# Mutating a minibinder against very short patch repair endonuclease

The target was very short patch repair endonuclease from Rhodobacterales.

Target sequence: MADIVTPEVRSRMMAAIGRRDTKPEIAVRKALHAAGFRFRVDVRKLPGAPDLALSKWRTAIFVHGCFWHRHGGCPKASVPATRPDFWAGKFASNVARDQRVQAALIEAGWKVVVIWECSISTSNMEASLLSLMNFIREGEPSTMIEIPQAATSNTVQAT

Starting binder: MKFTREERRELAELMYREMLRLAEEGERRYAELAAKNGGDADAVYAKYNYQERKMFQFYLYYLN

In silico complex, binder last:
């Protein structure tokens, strides 16, 4: 099987990809900044390299793509029909790492927030961001939340 | 950015193949760093995972 992409084309594609942040992560950063929170982004020295960390509040934030991190019960967490062994392994690896790094942060005294992309890209965005800020301020050490709530609710809409 | 239908299919396939390559390389690099208790293992994995997401997004874009 021949590779027809030149090194120059590959380089341009990779450069274009590396310059784009996800929309949900940007929305979270803007909201926290507007509310007066100080935070760091891409915190490499913490388990999982969280998307954001607030040292004053000892809070680590993961902004998860629903497809890639397997948001339970979410329409965005579809399963591709082709190459099922690859995707099964990829999803299992992502989930296992997520669980490991979240547990490590909790054991180290951090509060952990998982914000699913669907909570930011829907009409529930304002409520989701308010829940985030409330947990940053009032959450107990060594606990975590998911936004939207992790419950196995099949009727997720309460409003 | 006008590509023929055939060129779009070729680009989509190349992007999918690159995603697969990145996934394999990312797992290998993670395992190497984690075995050494390297502090960067998670950050390196996240970098590969981000690139894989973008390649998959490009794949879907050119597939259409």

Every structure and effect described here was computed, with nothing measured in a laboratory.

## Arg21Met/Tyr45Asn/Tyr50Leu/Phe56Asp

In the starting binder, Tyr45 hydrogen-bonded to target Lys90, Asn94 and Arg97, Tyr50 met target Arg20, and Phe56 nestled against target Phe67, Trp68 and Trp87. Arg21 had no lasting contact.

The thing to know about these mutations is that they greatly weakened the predicted interaction. No reliable pose emerged. Placing a charged aspartate among aromatic rings was plausibly costly, though no mutation was tested alone. The starting design remained the incumbent.

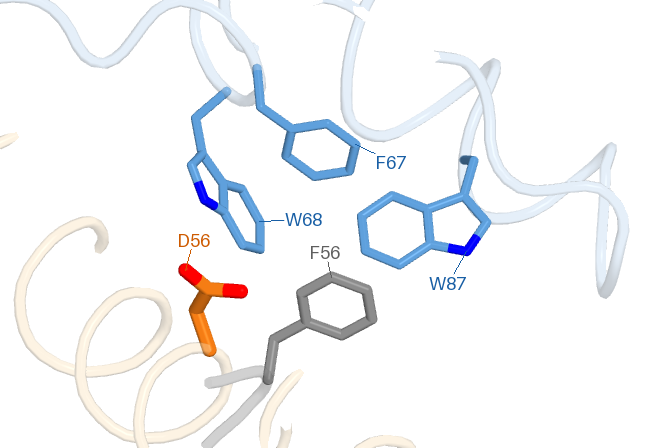
Phe56Asp overlaid on the earlier pose, with the old side chain gray, the new one orange, and target Phe67, Trp68 and Trp87 blue. The close-ups each come from a single predicted structure, whose polar contacts are dashed; a bond that most other predictions lack is treated as absent in the text.

## Arg17Glu/Asn49Glu/Tyr50Arg/Glu52Gln

Binder Arg17 grazed the target's N-terminus. On helix 2, Asn49 and Glu52 engaged target Lys90, while Tyr50 hydrogen-bonded to the backbone of target Arg20.

For this binder, the combination hindered predicted binding and was dropped. Arg50 formed salt bridges with target Glu25, Asp42 and Asp51, but Gln52 held Lys90 by only a hydrogen bond, and helix 1 lost packing against target Arg83 and Phe86. The new charge pairs apparently could not repay those losses.

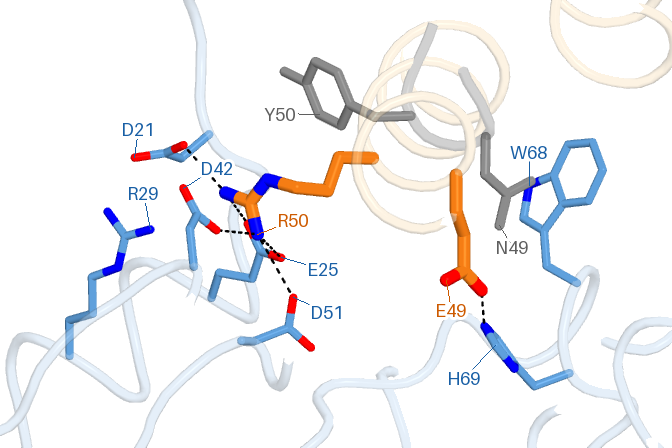
Tyr50Arg and Asn49Glu with target Glu25, Asp42, Asp51 and His69.

## Met15Phe/Leu20Met

On binder helix 1, Met15 rested against target Met13, and Leu20 against target Arg83 and Phe86.

Our calculations indicated that the pair favored complex formation, making this variant the incumbent. Both positions kept their partners, while binder Tyr16 gained a hydrogen bond to target Thr82 and binder Met55 reached target Met14. A broader ring and a more flexible chain may have fitted the same surfaces more snugly.

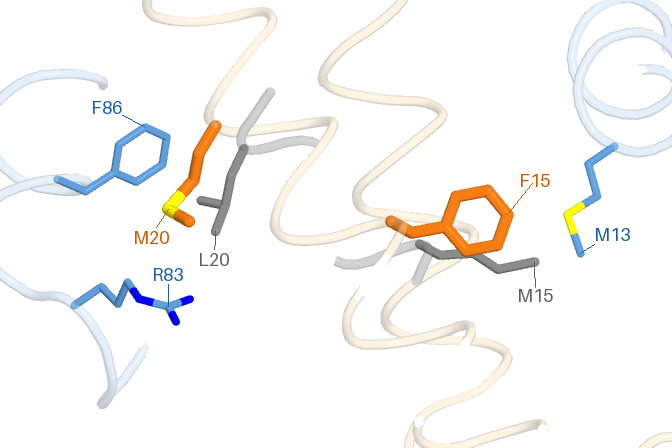
Leu20Met and Met15Phe with target Met13, Arg83 and Phe86.

## Arg17Gln/Gly39Ile

Binder Arg17 now had no consistent partner, and Gly39, in the loop between the helices, brushed target Arg44.

Given these mutations, the variant was expected to fall far short of the incumbent in binding. Gln17 skimmed target Thr82 and Arg83, the pose shifted, and helix 1 lost contacts with target Ile4 and Val5. The loop may need backbone angles that glycine adopts easily and branched isoleucine resists.

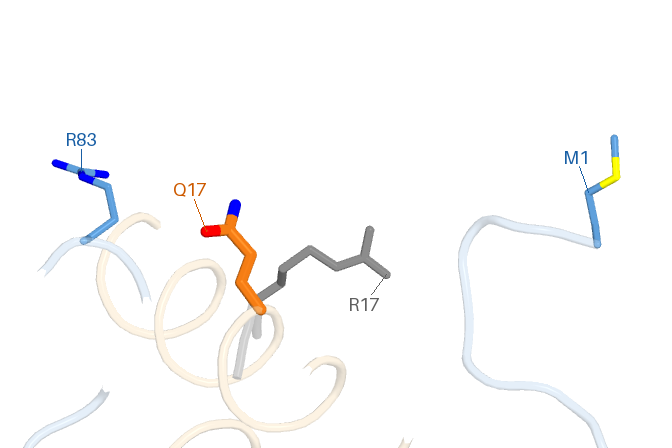
Arg17Gln with target Met1 and Arg83.

## Glu7Trp/Leu11Lys/Arg17Ile/Asp42Asn

Binder Glu7 lay against target Ile4, and Leu11 against target Val5 and Met13. The binder's Asp42 hydrogen-bonded to the backbone of target Gly48, while Arg17 was free.

This set probably impaired binding severely, according to the predictions. Trp7, Lys11 and Ile17 found no stable partners, and Asn42 stayed beside Gly48 without the hydrogen bond. Putting a charge in place of leucine may have loosened the hydrophobic contact with the target's N-terminal stretch.

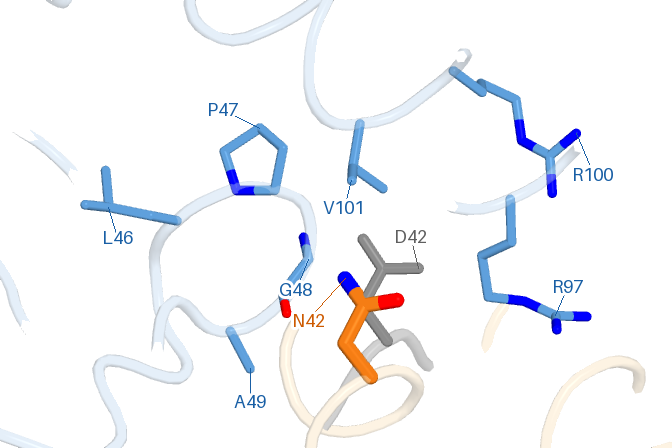
Asp42Asn with target Pro47, Gly48, Arg97 and Arg100.

## Phe3Gln/Glu52Ser/Phe58Tyr/Tyr62Glu

Binder Glu52 paired with target Lys90, Phe58 covered target Ala16 and Ile17, and Tyr62 grazed target Met13. Phe3 lacked a regular partner.

The thing to know about this variant is that its modelled interaction was much weaker. Ser52 touched target Trp68 but gave up the salt bridge, and Tyr58 added contact with target Arg20. Packing against target Ile4 and Val5 was again lost, so the damage may have extended beyond the mutated sites.

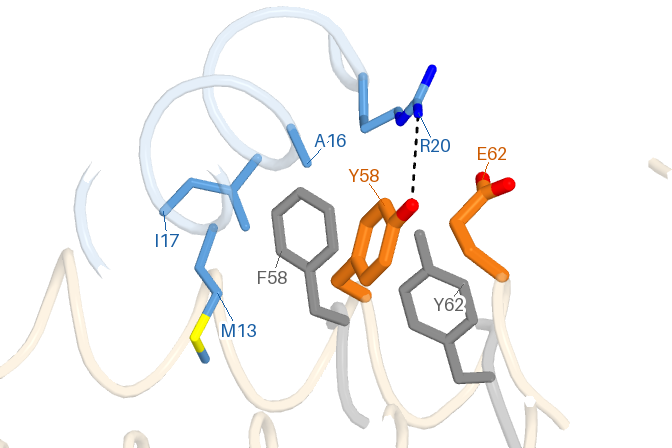
Phe58Tyr and Tyr62Glu with target Met13, Ala16, Ile17 and Arg20.

## Glu52Ala/Arg53Lys/Lys54Leu/Phe56Tyr

Along binder helix 2, Glu52, Arg53 and Lys54 met target Lys90, Trp68 and Ile17, respectively, and Phe56 occupied the target's aromatic cluster.

For this binder, the set was predicted to be binding-neutral, and the incumbent stayed. Ala52 and Lys53 touched Trp68, Leu54 had no lasting contact, and Tyr56 kept all three aromatic partners. The salt bridge seemed dispensable here, perhaps offset by a new hydrogen bond from binder Asn49 to target Asn94.

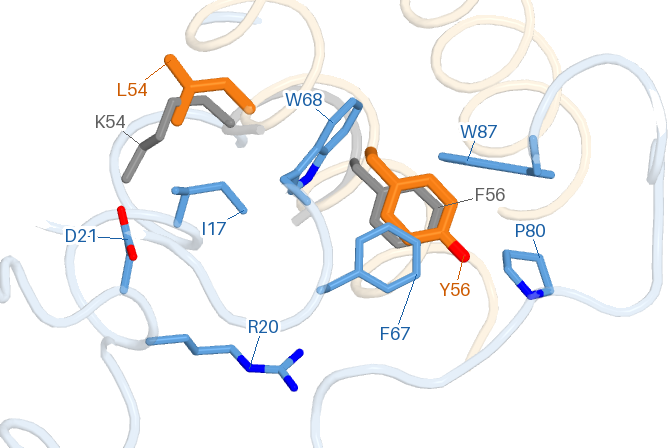
Phe56Tyr and Lys54Leu with target Ile17, Phe67, Trp68 and Trp87.

## Ala34Leu/Arg53Lys

Binder Ala34, late in helix 1, had no persistent contact, while Arg53 leaned on target Trp68.

Our calculations indicated that the pair was roughly neutral toward complex formation, and it was not kept. Leu34 only just reached target Arg100, and binder Asn49 lost its hydrogen bond to target Lys90. Lys53 still met Trp68, suggesting that either long, positive side chain could lie against that ring.

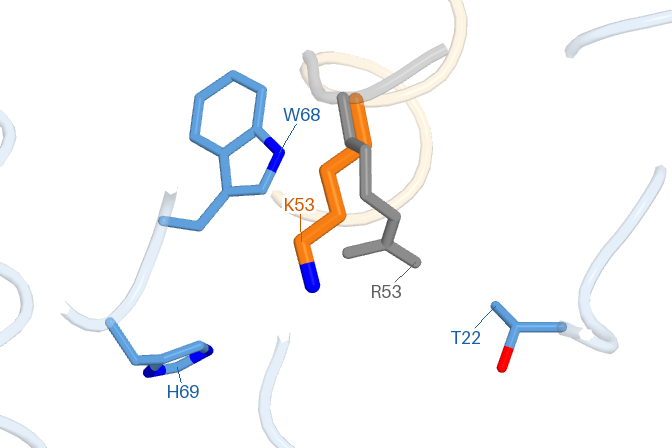
Arg53Lys with target Thr22, Trp68 and His69.

## Tyr16Gln/Arg53Gln

Binder Tyr16 hydrogen-bonded to target Thr82 and Trp87 and lay against target Arg83. Arg53 contacted target Trp68.

Given both glutamines, the variant was expected to bind less well than the incumbent. Gln16 hydrogen-bonded to Arg83 but lost the other two partners, while Gln53 stayed on Trp68. Less nonpolar surface at position 16, or the missing positive charge beside tryptophan, could explain the decline.

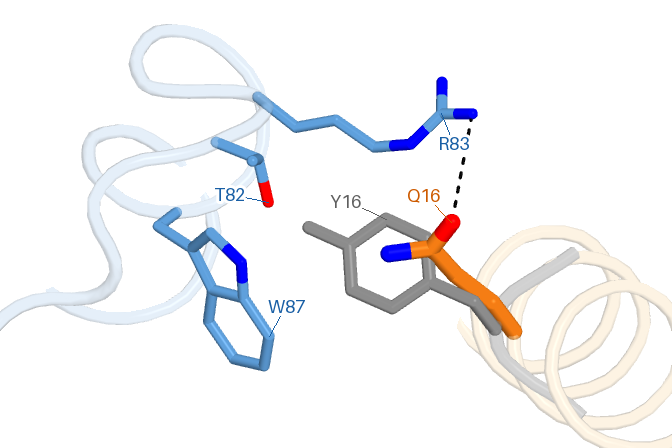
Tyr16Gln with target Thr82, Arg83 and Trp87.

## Tyr16Met/Arg17Gln/Asn49Phe/Lys54Leu

Binder Tyr16 spanned target Thr82, Arg83 and Trp87, while Arg17 was unengaged. Asn49 hydrogen-bonded to target Lys90, and Lys54 touched target Ile17.

These mutations probably improved binding, by the calculations, and all four entered the new incumbent. Phe49 settled against target Trp68, His69 and Lys90, Met16 kept Arg83, Leu54 kept Ile17, and Gln17 remained free. Wider aromatic packing at position 49 was an attractive explanation, but its contribution was not isolated.

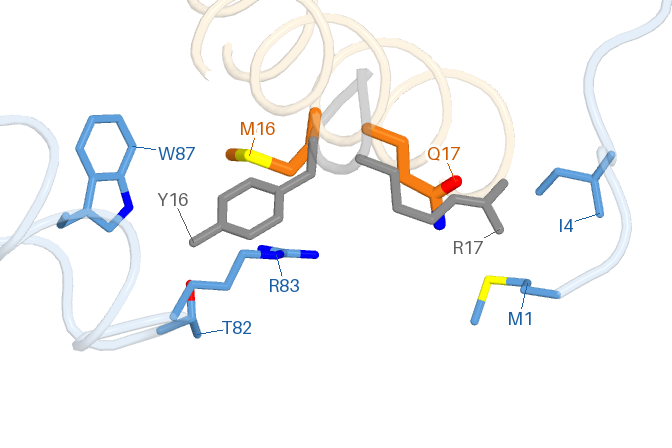
Tyr16Met and Arg17Gln with target Thr82, Arg83 and Trp87.

## Ala23Ser/Tyr45Phe

Binder Ala23 sat against target Phe86, and Tyr45 hydrogen-bonded to target Lys90, Asn94 and Arg97.

The thing to know about this pair is that it left the predicted interaction about the same, so it was not adopted. Phe45 still lay along Arg97 but, lacking a hydroxyl, lost the hydrogen bonds. Ser23 made a new one to Lys90, possibly compensating.

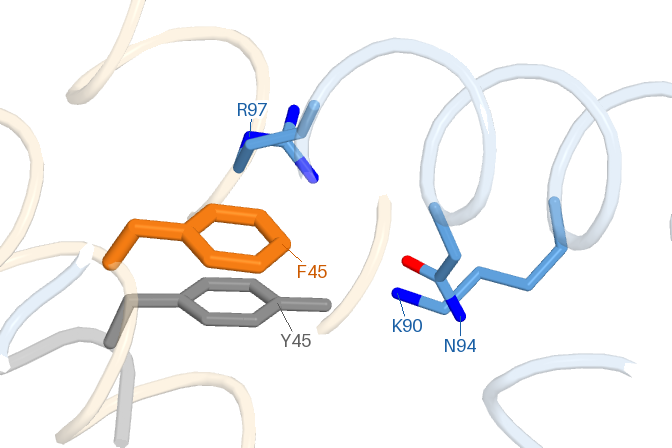
Tyr45Phe with target Lys90, Asn94 and Arg97.

## Met20Ser/Glu27Trp/Leu54Met/Phe58Leu

Binder Met20 covered target Arg83 and Phe86, and Glu27 made a hydrogen bond to target Ser93 and a salt bridge with target Arg97. Leu54 and Phe58 shared target Ile17.

For this binder, the mutations strongly hindered modelled binding. In a different pose, Ser20 and Trp27 were disengaged, Met54 met target Lys76, and Leu58 met target Phe67. Removing both nonpolar packing and a charge pair likely unseated helix 1.

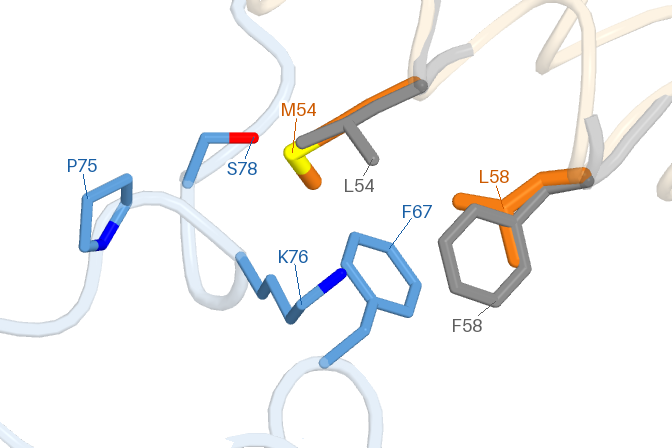
Leu54Met and Phe58Leu with target Phe67 and Lys76, the old binder overlaid on the new pose.

## Met20Leu/Leu54Tyr

This variant restored leucine where binder Met20 touched target Arg83 and Phe86, and enlarged Leu54 beside target Ile17.

Our calculations indicated that the pair disfavored complex formation. The binder sat differently, with Leu20 out of contact and Tyr54 hydrogen-bonded to target Glu117 and the backbone of target Phe67. Because Leu20 had been compatible with the starting pose, the bulky tyrosine was the likelier cause of the move.

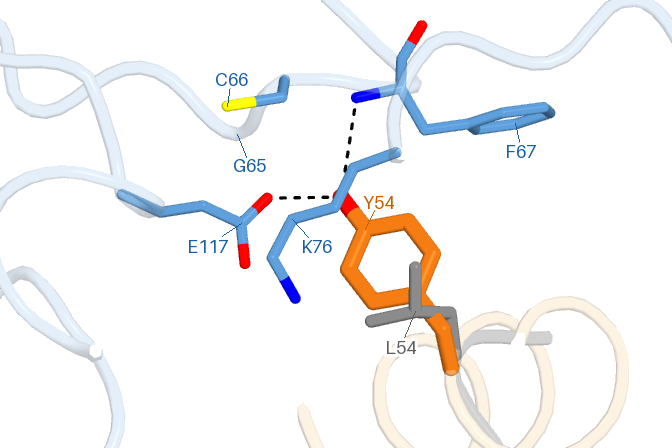
Leu54Tyr with target Phe67, Lys76 and Glu117, the old binder overlaid on the new pose.

## Tyr45Phe/Met55Gln

Binder Tyr45 held its hydrogen bonds to target Lys90, Asn94 and Arg97, whereas Met55 had no stable target contact in the incumbent.

Given this pair, the variant was expected to trail the incumbent badly in binding. It could not be placed with confidence. Losing the hydroxyl without Ser23 to compensate may have mattered, as may making position 55 polar.

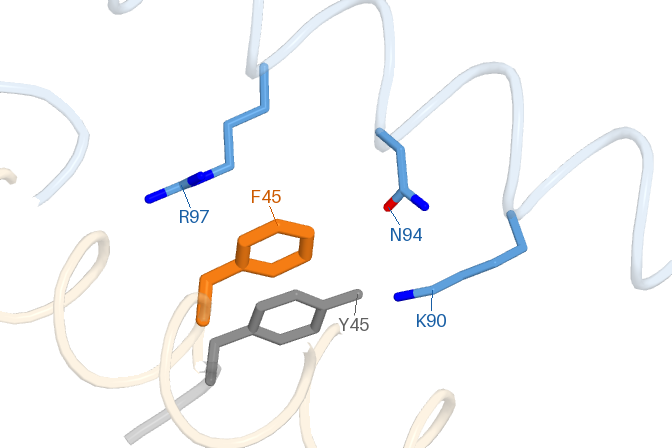
Tyr45Phe beside target Lys90, Asn94 and Arg97.

## Tyr45Phe/Gln57Ala

The same hydrogen-bonding hydroxyl was removed from binder Tyr45, and Gln57, which had no regular target partner, was shortened.

The pair probably impaired binding greatly, the calculations suggested, and again no trustworthy pose resulted. Two large declines sharing Tyr45Phe pointed to the hydroxyl's importance when Ser23 was absent, although the accompanying mutations could not be cleared.

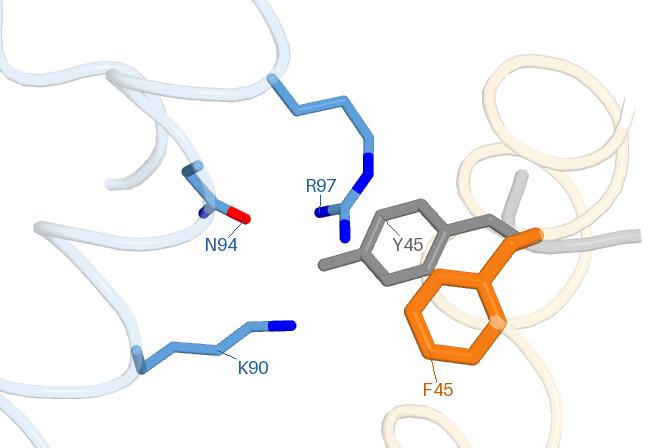
Tyr45Phe overlaid on the earlier pose, with target Lys90, Asn94 and Arg97.

## Gly39Leu/Ala43Glu

Binder Gly39 lightly touched target Arg44, and Ala43, early in helix 2, pressed against it.

The thing to know about these mutations is that they sharply weakened the computed interaction. Although glutamate might have paired with arginine, no dependable pose appeared. Both variants replacing Gly39 fared very poorly, consistent with a constrained loop, though crowding at position 43 was also possible.

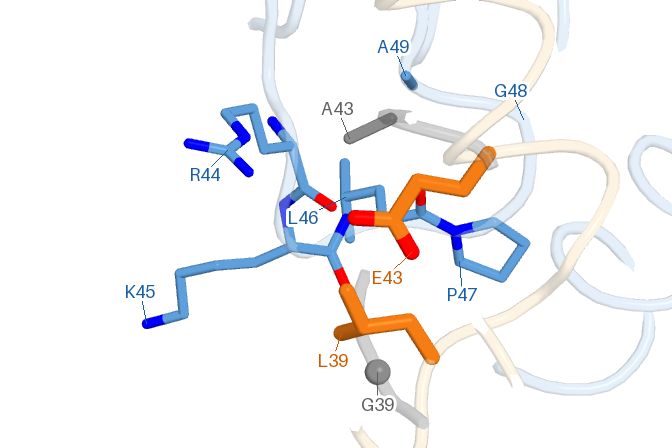
Ala43Glu and Gly39Leu overlaid on the earlier pose, with target Arg44 through Ala49.

## Met19Tyr/Tyr50Arg

Binder Met19 lay against target Phe86 and Trp87, while Tyr50 now only skimmed target Arg20.

For this binder, the pair hindered predicted binding. Tyr19 added contact with target Trp68, and Arg50 paired with target Asp42, but binder Phe49 lost target Lys90. The contacts did not clearly explain the result, though both variants containing Tyr50Arg declined despite new salt bridges.

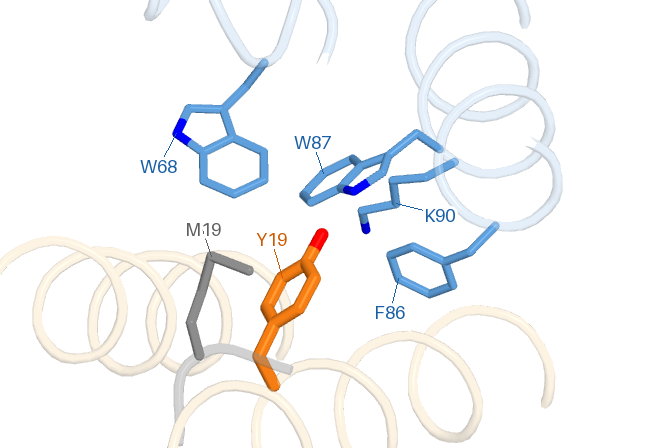
Met19Tyr with target Trp68, Phe86, Trp87 and Lys90.

## The final design and what the target wants

The best design carried Met15Phe/Tyr16Met/Arg17Gln/Leu20Met/Asn49Phe/Lys54Leu and was predicted to bind far better than the start, with a confidently modelled interface.

Final binder: MKFTREERRELAELFMQEMMRLAEEGERRYAELAAKNGGDADAVYAKYFYQERLMFQFYLYYLN

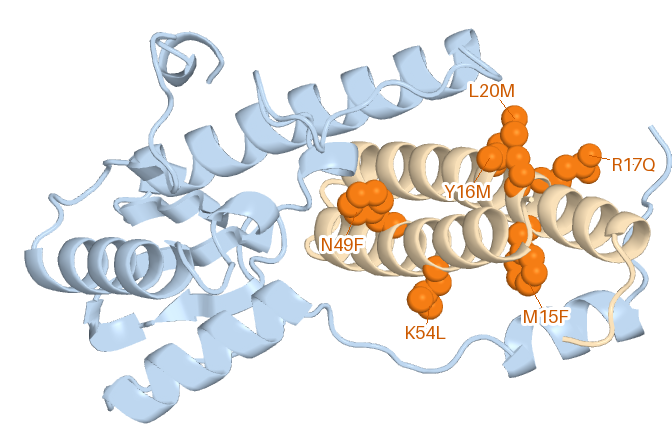
The final complex, with the target pale blue, the binder pale orange and side chains that differ from the start as orange spheres.

The predictions favored broad nonpolar packing. On binder helix 1, that meant Leu14 and Phe15 against target Met13, and methionines at 16, 19 and 20 across target Arg83, Phe86 and Trp87. On helix 2, it meant aromatic rings at 49 and 56 and a long, positive side chain at 53 around target Trp68, with Leu54 and Phe58 over target Ile17.

They also favored keeping the polar anchors: binder Glu27 and Tyr45 facing the target helix that bears Lys90 and Arg97, and binder Asp42 at the backbone of target Gly48. Changes to avoid included bulk at binder positions 39 and 43, charge at 11 or 56, arginine at 50, tyrosine at 54, and uncompensated loss of the Tyr45 hydroxyl. Because every variant combined mutations, each of these preferences remained an inference.